# A minibinder against an actinomycete deaminase

The target is a deaminase from Actinomycetes, possibly a single domain of it.

Target sequence: MSSYLDFFAEFAVTGMVLGVGLGSRPDDWPGTLGDDFHEASWTDHHLVRQFGFIDANFHDGSGEWICDHVNVRPGQMHRFDDMVPKAIGIRYGSFPRRLPFEDVANRLVGAGVEIHHVSRMNMACLEEYWIPEGKVMFSLISEYQREDFPALRLDDVWTATTTTGVDLRAEQLTRYR

The 66-residue starting minibinder: KKALSMQLVVYDGLIMYRFDYDDDFIGVAYLDPDTGEFVLIAPNDDGELDVYTFKEFKDIVDFLRR

Modelled complex:
Amino acid sequence: MSSYLDFFAEFAVTGMVLGVGLGSRPDDWPGTLGDDFHEASWTDHHLVRQFGFIDANFHDGSGEWICDHVNVRPGQMHRFDDMVPKAIGIRYGSFPRRLPFEDVANRLVGAGVEIHHVSRMNMACLEEYWIPEGKVMFSLISEYQREDFPALRLDDVWTATTTTGVDLRAEQLTRYR
Amino acid sequence: KKALSMQLVVYDGLIMYRFDYDDDFIGVAYLDPDTGEFVLIAPNDDGELDVYTFKEFKDIVDFLRR
Repeated sequence: MSSYLDFFAEFAVTGMVLGVGLGSRPDDWPGTLGDDFHEASWTDHHLVRQFGFIDANFHDGSGEWICDHVNVRPGQMHRFDDMVPKAIGIRYGSFPRRLPFEDVANRLVGAGVEIHHVSRMNMACLEEYWIPEGKVMFSLISEYQREDFPALRLDDVWTATTTTGVDLRAEQLTRYR
Repeated sequence: KKALSMQLVVYDGLIMYRFDYDDDFIGVAYLDPDTGEFVLIAPNDDGELDVYTFKEFKDIVDFLRR
């Protein structure tokens, strides 16, 4: 039986939401998550389709929109009843209002997944965890954000983001658990 | 009271951090690999883009909260 923790763990190790992710096209996403999305463009070359707490981001560098990152935003789950797309709720059940990172981390460690704490001196205000298997960065609520989001707590997951552009050196990574 | 949000994004193949007050864009920052400093690009009151540099990421957050 799948749960909401399975959703986040599967995203962490695959970089995908129900089988779609990096390299996909905009039309692949409504076929998976349904037609209830908001579309916006912040530049001529950047397009986003928002399916509740999921942002599928696309870049047009060659005349085609290609997904170049996915944001999953559990920090938004408390805001509205429909932040979880229906297709995801059907598969994984009910989702909580907050996602403490420890809960995801326990599931990942229990499955033998590598987790690395990211530490850079000039970025010490951030709390970030890197999961190489899915190329996903978890960003947590830090002290610098805590007063902005009173419904959340320190070390709740704010976002989990796919990226292939992260250049992390071994000295910046500490194996977590 | 507007909430400052920060989201890791990938624009033009470059890792950046996008800042919004609630849903309103207020700036984007990246680490300049040549200088080792952070560059913030943010609109001014005239709608033109200003460029700022900072040694530490937290200084960007402090600047944006002013």

The site spans target strands carrying His69 and Asn71, a loop around Asn122, and a helix bearing Tyr144 and Asp148. Every structure here, and every judgment that binding rises, falls or holds, is computed rather than measured. Each round applies swaps to the binder that currently leads, the incumbent.

## The first strand and surrounding positions

Q: Is M6E with Y11F a gain-of-affinity change?

A: No, predicted affinity falls sharply, and the incumbent stays. Binder loop residue Met6 rests on target Leu126, while Tyr11, in the first strand, hydrogen-bonds to target Trp42. The variant has no reliable pose. Charge beside a greasy surface or the missing hydroxyl could be responsible.

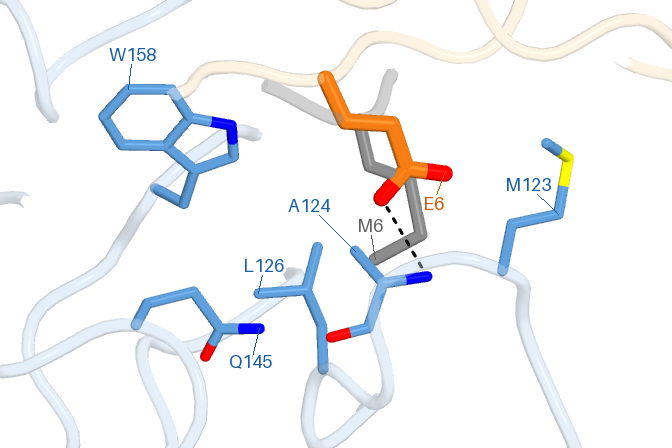
M6E near target Met123, Leu126 and Trp158, with the old side chain gray, the new one orange and target residues blue. Only one of the repeated predictions is pictured each time, with dashes for its possible hydrogen bonds; the text counts only contacts that most of the models share.

Q: Predict the consequence of R18V and D62Y for target engagement.

A: Engagement is expected to be far weaker, so both are dropped. Binder Arg18, in the second strand, only grazes target Trp42, as helical Asp62 does target Tyr144. Such faint contacts do not explain why the variant finds no dependable placement.

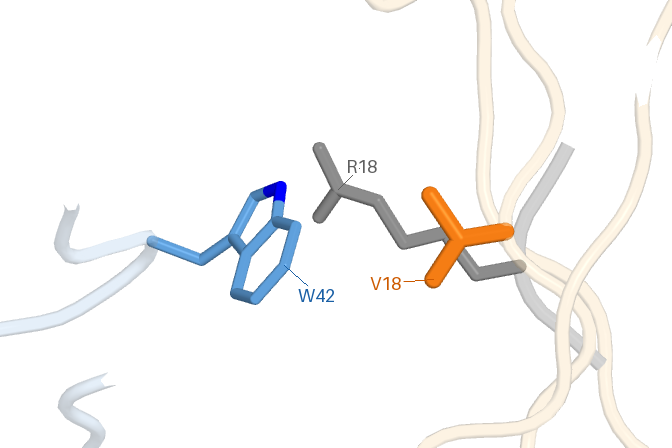
R18V beside target Trp42.

Q: Do K2R, L8F and G36E undermine what the incumbent already does well?

A: Yes, severely in the prediction, and none is kept. Binder Leu8, in the first strand, bonds through its backbone to target Asn71 and nestles against Met137 and Thr161. Binder Lys2 and Gly36 merely brush the target. No credible pose emerges; a rigid ring may crowd Leu8's niche, though that swap is not isolated.

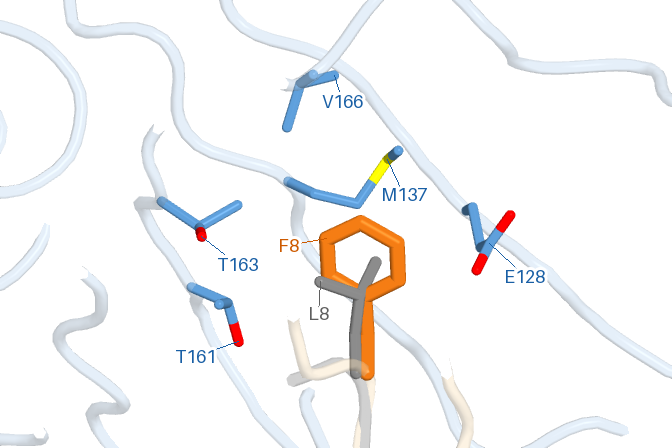
L8F among target Glu128, Met137, Thr161 and Thr163.

Q: Briefly: V9R plus E56L, and binding?

A: They greatly impair predicted binding and are discarded. Binder Val9 lies on target His69, and loop residue Glu56 on target Asn122. The variant cannot be placed with confidence. Arginine may suit the compact strand contact poorly, or leucine the polar asparagine.

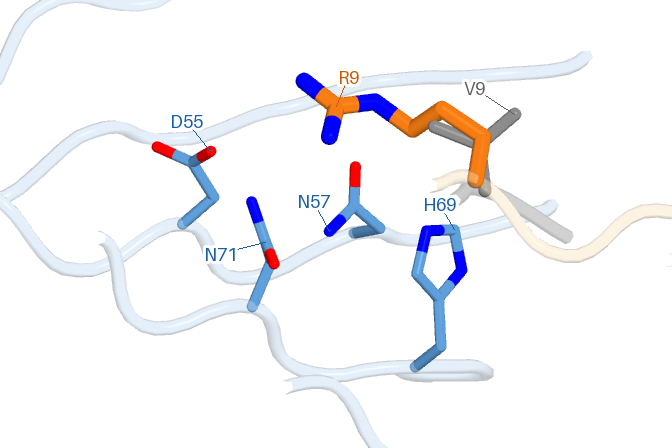
V9R near target His69 and Asn71.

## The N-terminal loop, the helix and adjoining strands

Q: Is S5P with V61M a gain-of-affinity change?

A: Yes, predicted affinity improves, making this the incumbent. Binder position 61, in the helix, touches target Tyr144 as valine and also reaches Gln145 as the longer methionine. Binder Pro5 gives up serine's contact with target Trp158 but may stiffen the loop. Binder Arg65 gains a hydrogen bond to Tyr144, while Met6 and Gln7 lose theirs to the target. Either swap could drive the gain.

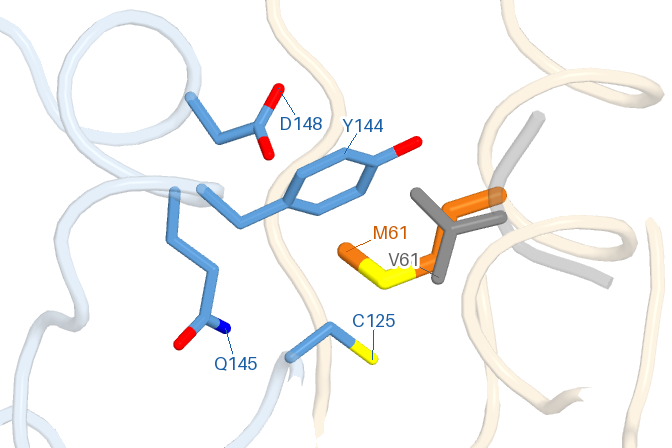
V61M beside target Tyr144, Gln145 and Asp148.

Q: Predict the consequence of V10Y and E56S for target engagement.

A: Probably far weaker engagement, and the incumbent stands. Binder Val10 packs against target His69 and Thr163, with a backbone hydrogen bond to His69. Tyr10 loses these and lies against Thr164 and Gly165 instead. Binder Ser56 still touches target Asn122, so the bulky ring disturbing strand pairing is the likelier cause.

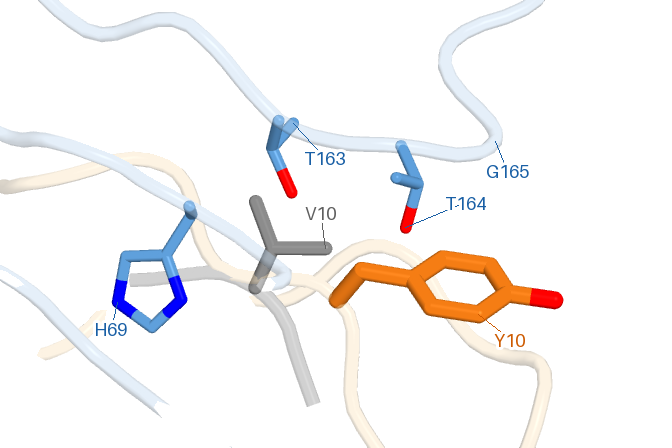
V10Y with target His69, Thr163, Thr164 and Gly165.

Q: Do D12L, F38H and R65I undermine the incumbent's hold on the target?

A: Yes, the modelled loss is large, and all are rejected. Binder Arg65 hydrogen-bonds to target Tyr144 and forms a salt bridge with Asp148, which isoleucine's side chain cannot do. Binder Phe38, in the fourth strand, covers target Asn122 and Met123, whereas Asp12 hardly meets the target. Without a trustworthy pose, blame remains shared.

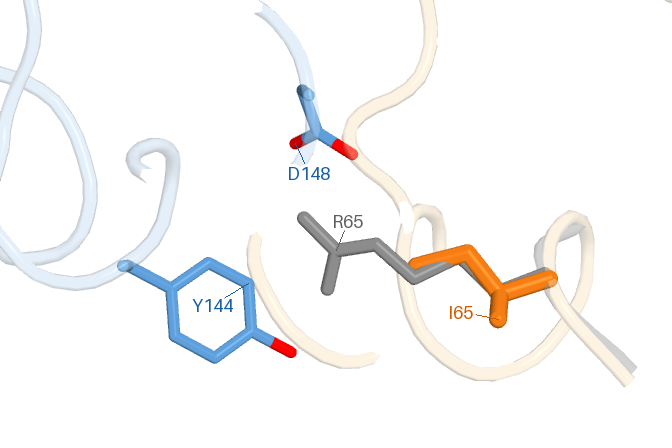
R65I, laid onto the earlier design's pose, near target Tyr144 and Asp148.

Q: Briefly: K2I, M6P and F57M, and binding?

A: They improve predicted binding, giving a new incumbent. The pose shifts. Binder Ile2 settles against target Asp148 and Phe149, where lysine only skimmed Asp148, and Pro6 meets target Leu126 in place of methionine's Trp158. In the helix, Met57 preserves phenylalanine's backbone bond to target Asn122 and its packing on Met123, Cys125 and Leu126. Better nonpolar fit plausibly helps, but no swap earns sole credit.

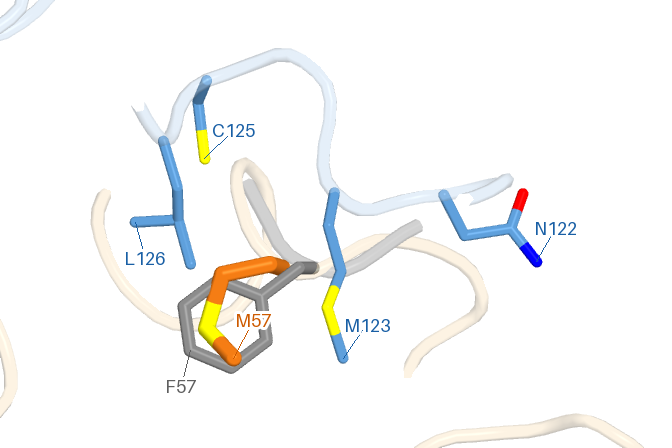
F57M against target Asn122, Met123, Cys125 and Leu126.

Q: Is the combination of L4V, V9I and M57Q a gain-of-affinity change?

A: No, it greatly reduces predicted affinity and is dropped. Binder Leu4 lightly touches target Phe149, and Val9 sits on His69. No convincing pose results. Both swaps there are conservative, so suspicion falls on polar glutamine at binder position 57, facing oily target Met123 and Leu126.

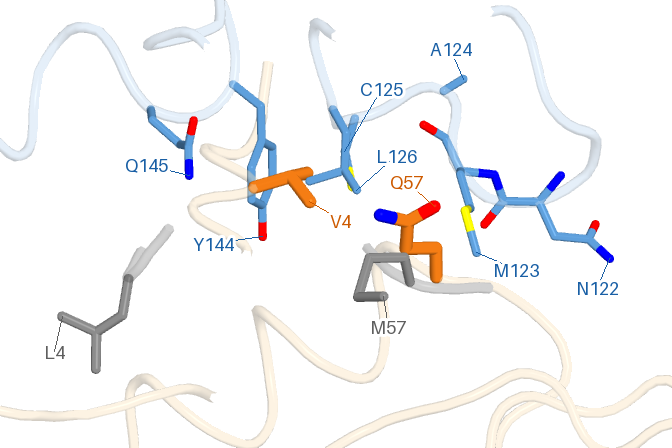
M57Q and L4V, laid onto the earlier design's pose, with target Met123, Leu126, Tyr144 and Gln145.

Q: Predict the consequence of P5F and R65Y for target engagement.

A: Much weaker engagement is expected, and neither is retained. Binder Phe5 adds target Ile141 and Gln145 to proline's partners, Phe149 and Trp158, but loses a backbone bond to Trp158. Binder Tyr65 forfeits arginine's hydrogen bonding to target Tyr144. Broader packing apparently cannot make up for these losses.

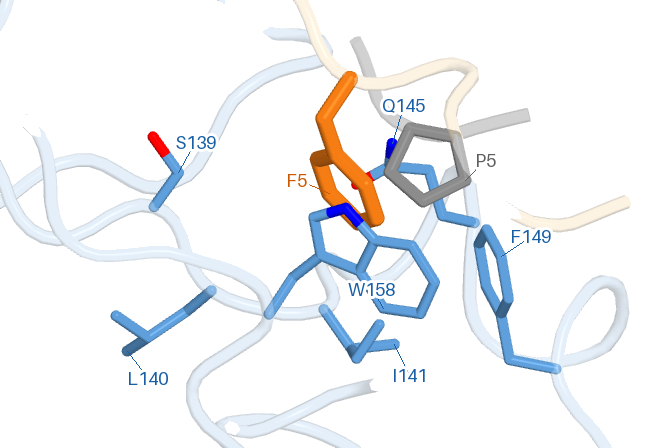
P5F among target Ile141, Gln145, Phe149 and Trp158.

Q: Do A3L and Q7E undermine what the incumbent does well?

A: No, they build on it in the prediction, and this variant takes over. In the first strand, binder Glu7 trades glutamine's hydrogen bond to target Asn71 for a salt bridge with Arg73, and packs against Asn71 and Thr159. Binder Leu3 loses alanine's contacts with target Tyr144 and Asp148, making the charge pair the more plausible benefit.

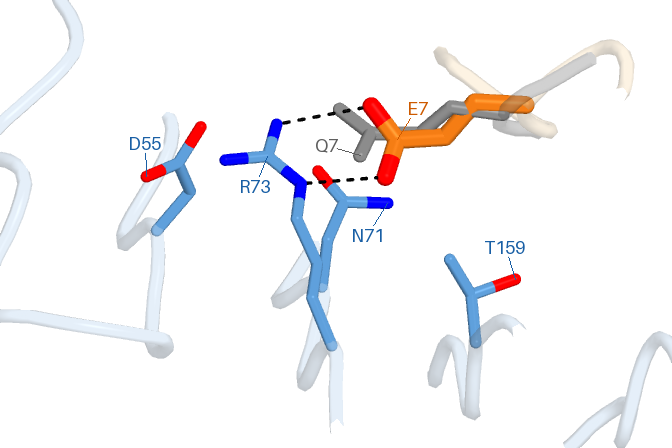
Q7E near target Asn71, Arg73 and Thr159.

## The sheet and the loops

Q: Briefly: F25L plus V28F, and binding?

A: They impair predicted binding, so the incumbent stays. Both sit in the binder's third strand without steady target contact, and Phe28 only brushes target Trp42. Binder Arg18 now lies close to target Arg73, so repulsion may contribute, as might altered packing within the binder.

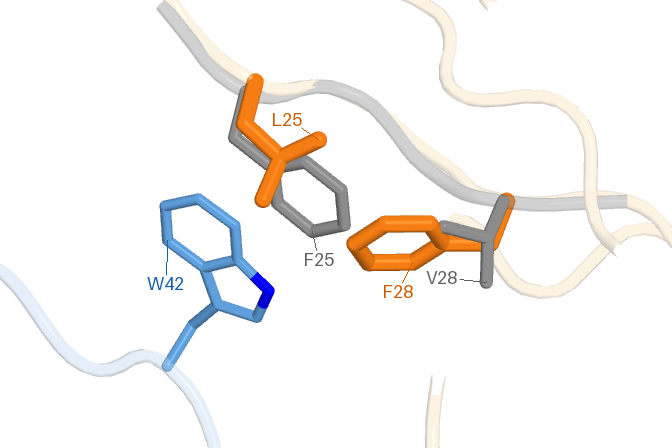
F25L and V28F with target Trp42.

Q: Is L4M with D12Y a gain-of-affinity change?

A: No, predicted affinity is about unchanged, and neither is adopted. Binder Met4 covers target Phe149 and Trp158 just as leucine does. Loop residue Tyr12 packs against target Thr43, which aspartate only grazes. The binder's Tyr17 hydrogen bond to target Glu128 and its Asp22 salt bridge to Arg79 disappear, perhaps cancelling any benefit.

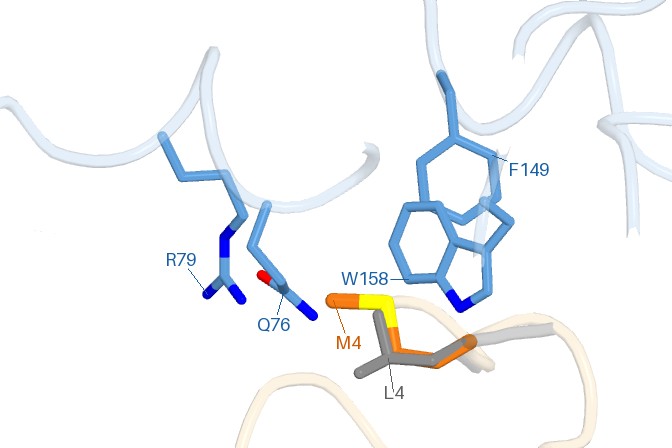
L4M beside target Phe149 and Trp158.

Q: Predict the consequence of P5G and F25Y for target engagement.

A: Probably far weaker engagement, leaving the incumbent in place. Binder Pro5 packs against target Gln145, Phe149 and Trp158; glycine offers only a backbone bond to Gln145 and likely loosens the loop. Binder position 25 has no steady target contact either way, though an effect on the fold remains possible.

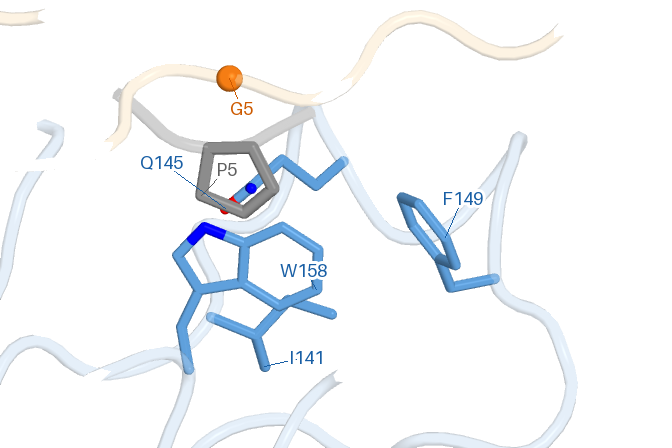
P5G near target Gln145, Phe149 and Trp158.

Q: Do R18K and L31F undermine the incumbent's fit?

A: No, the variant is predicted to keep pace, without replacing it. Binder Lys18 loses arginine's packing on target Trp42, suggesting that contact is dispensable. Binder position 31, in the third strand, scarcely reaches target Asn122 with either side chain.

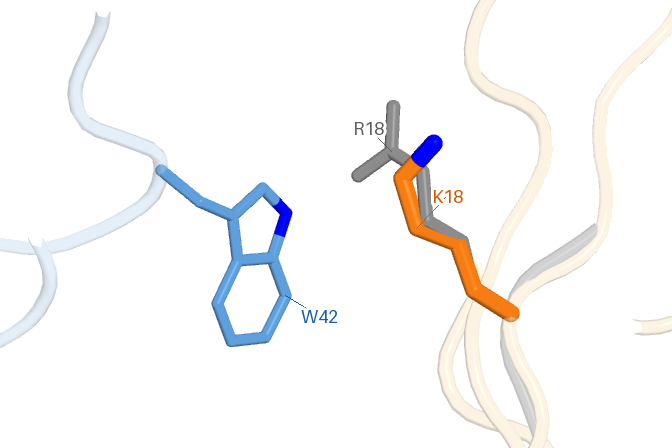
R18K with target Trp42.

## What the target asks for

The best design carries K2I, A3L, S5P, M6P, Q7E, F57M and V61M, and is predicted to bind far better than the start, with a confidently modelled interface.

Its sequence: KILLPPELVVYDGLIMYRFDYDDDFIGVAYLDPDTGEFVLIAPNDDGELDVYTFKEMKDIMDFLRR

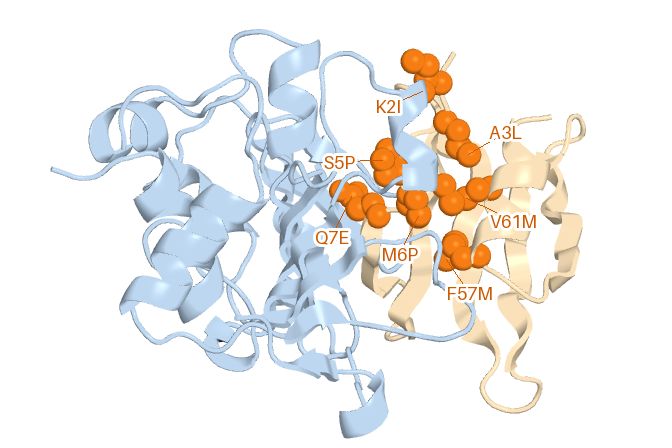
The final complex, with the target pale blue, the binder pale orange and side chains that differ from the start as orange spheres.

The predictions favor a nonpolar, proline-containing binder loop: Ile2, Leu4 and Pro5 around target Phe149 and Trp158, and Pro6 on Leu126. They favor compact aliphatic residues at binder positions 8 to 10, along target His69 and Asn71, preceded by Glu7 facing Arg73. In the helix, they favor hydrophobic Met57 on target Met123 and Leu126, Met61 reaching Tyr144 and Gln145, and Arg65 linking Tyr144 with Asp148.

Because swaps always come in groups, the cautions are inferences. The predictions argue against large side chains at binder positions 8 to 10, glycine or phenylalanine at 5, charge at 6, a polar side chain at 57, and giving up arginine at 65.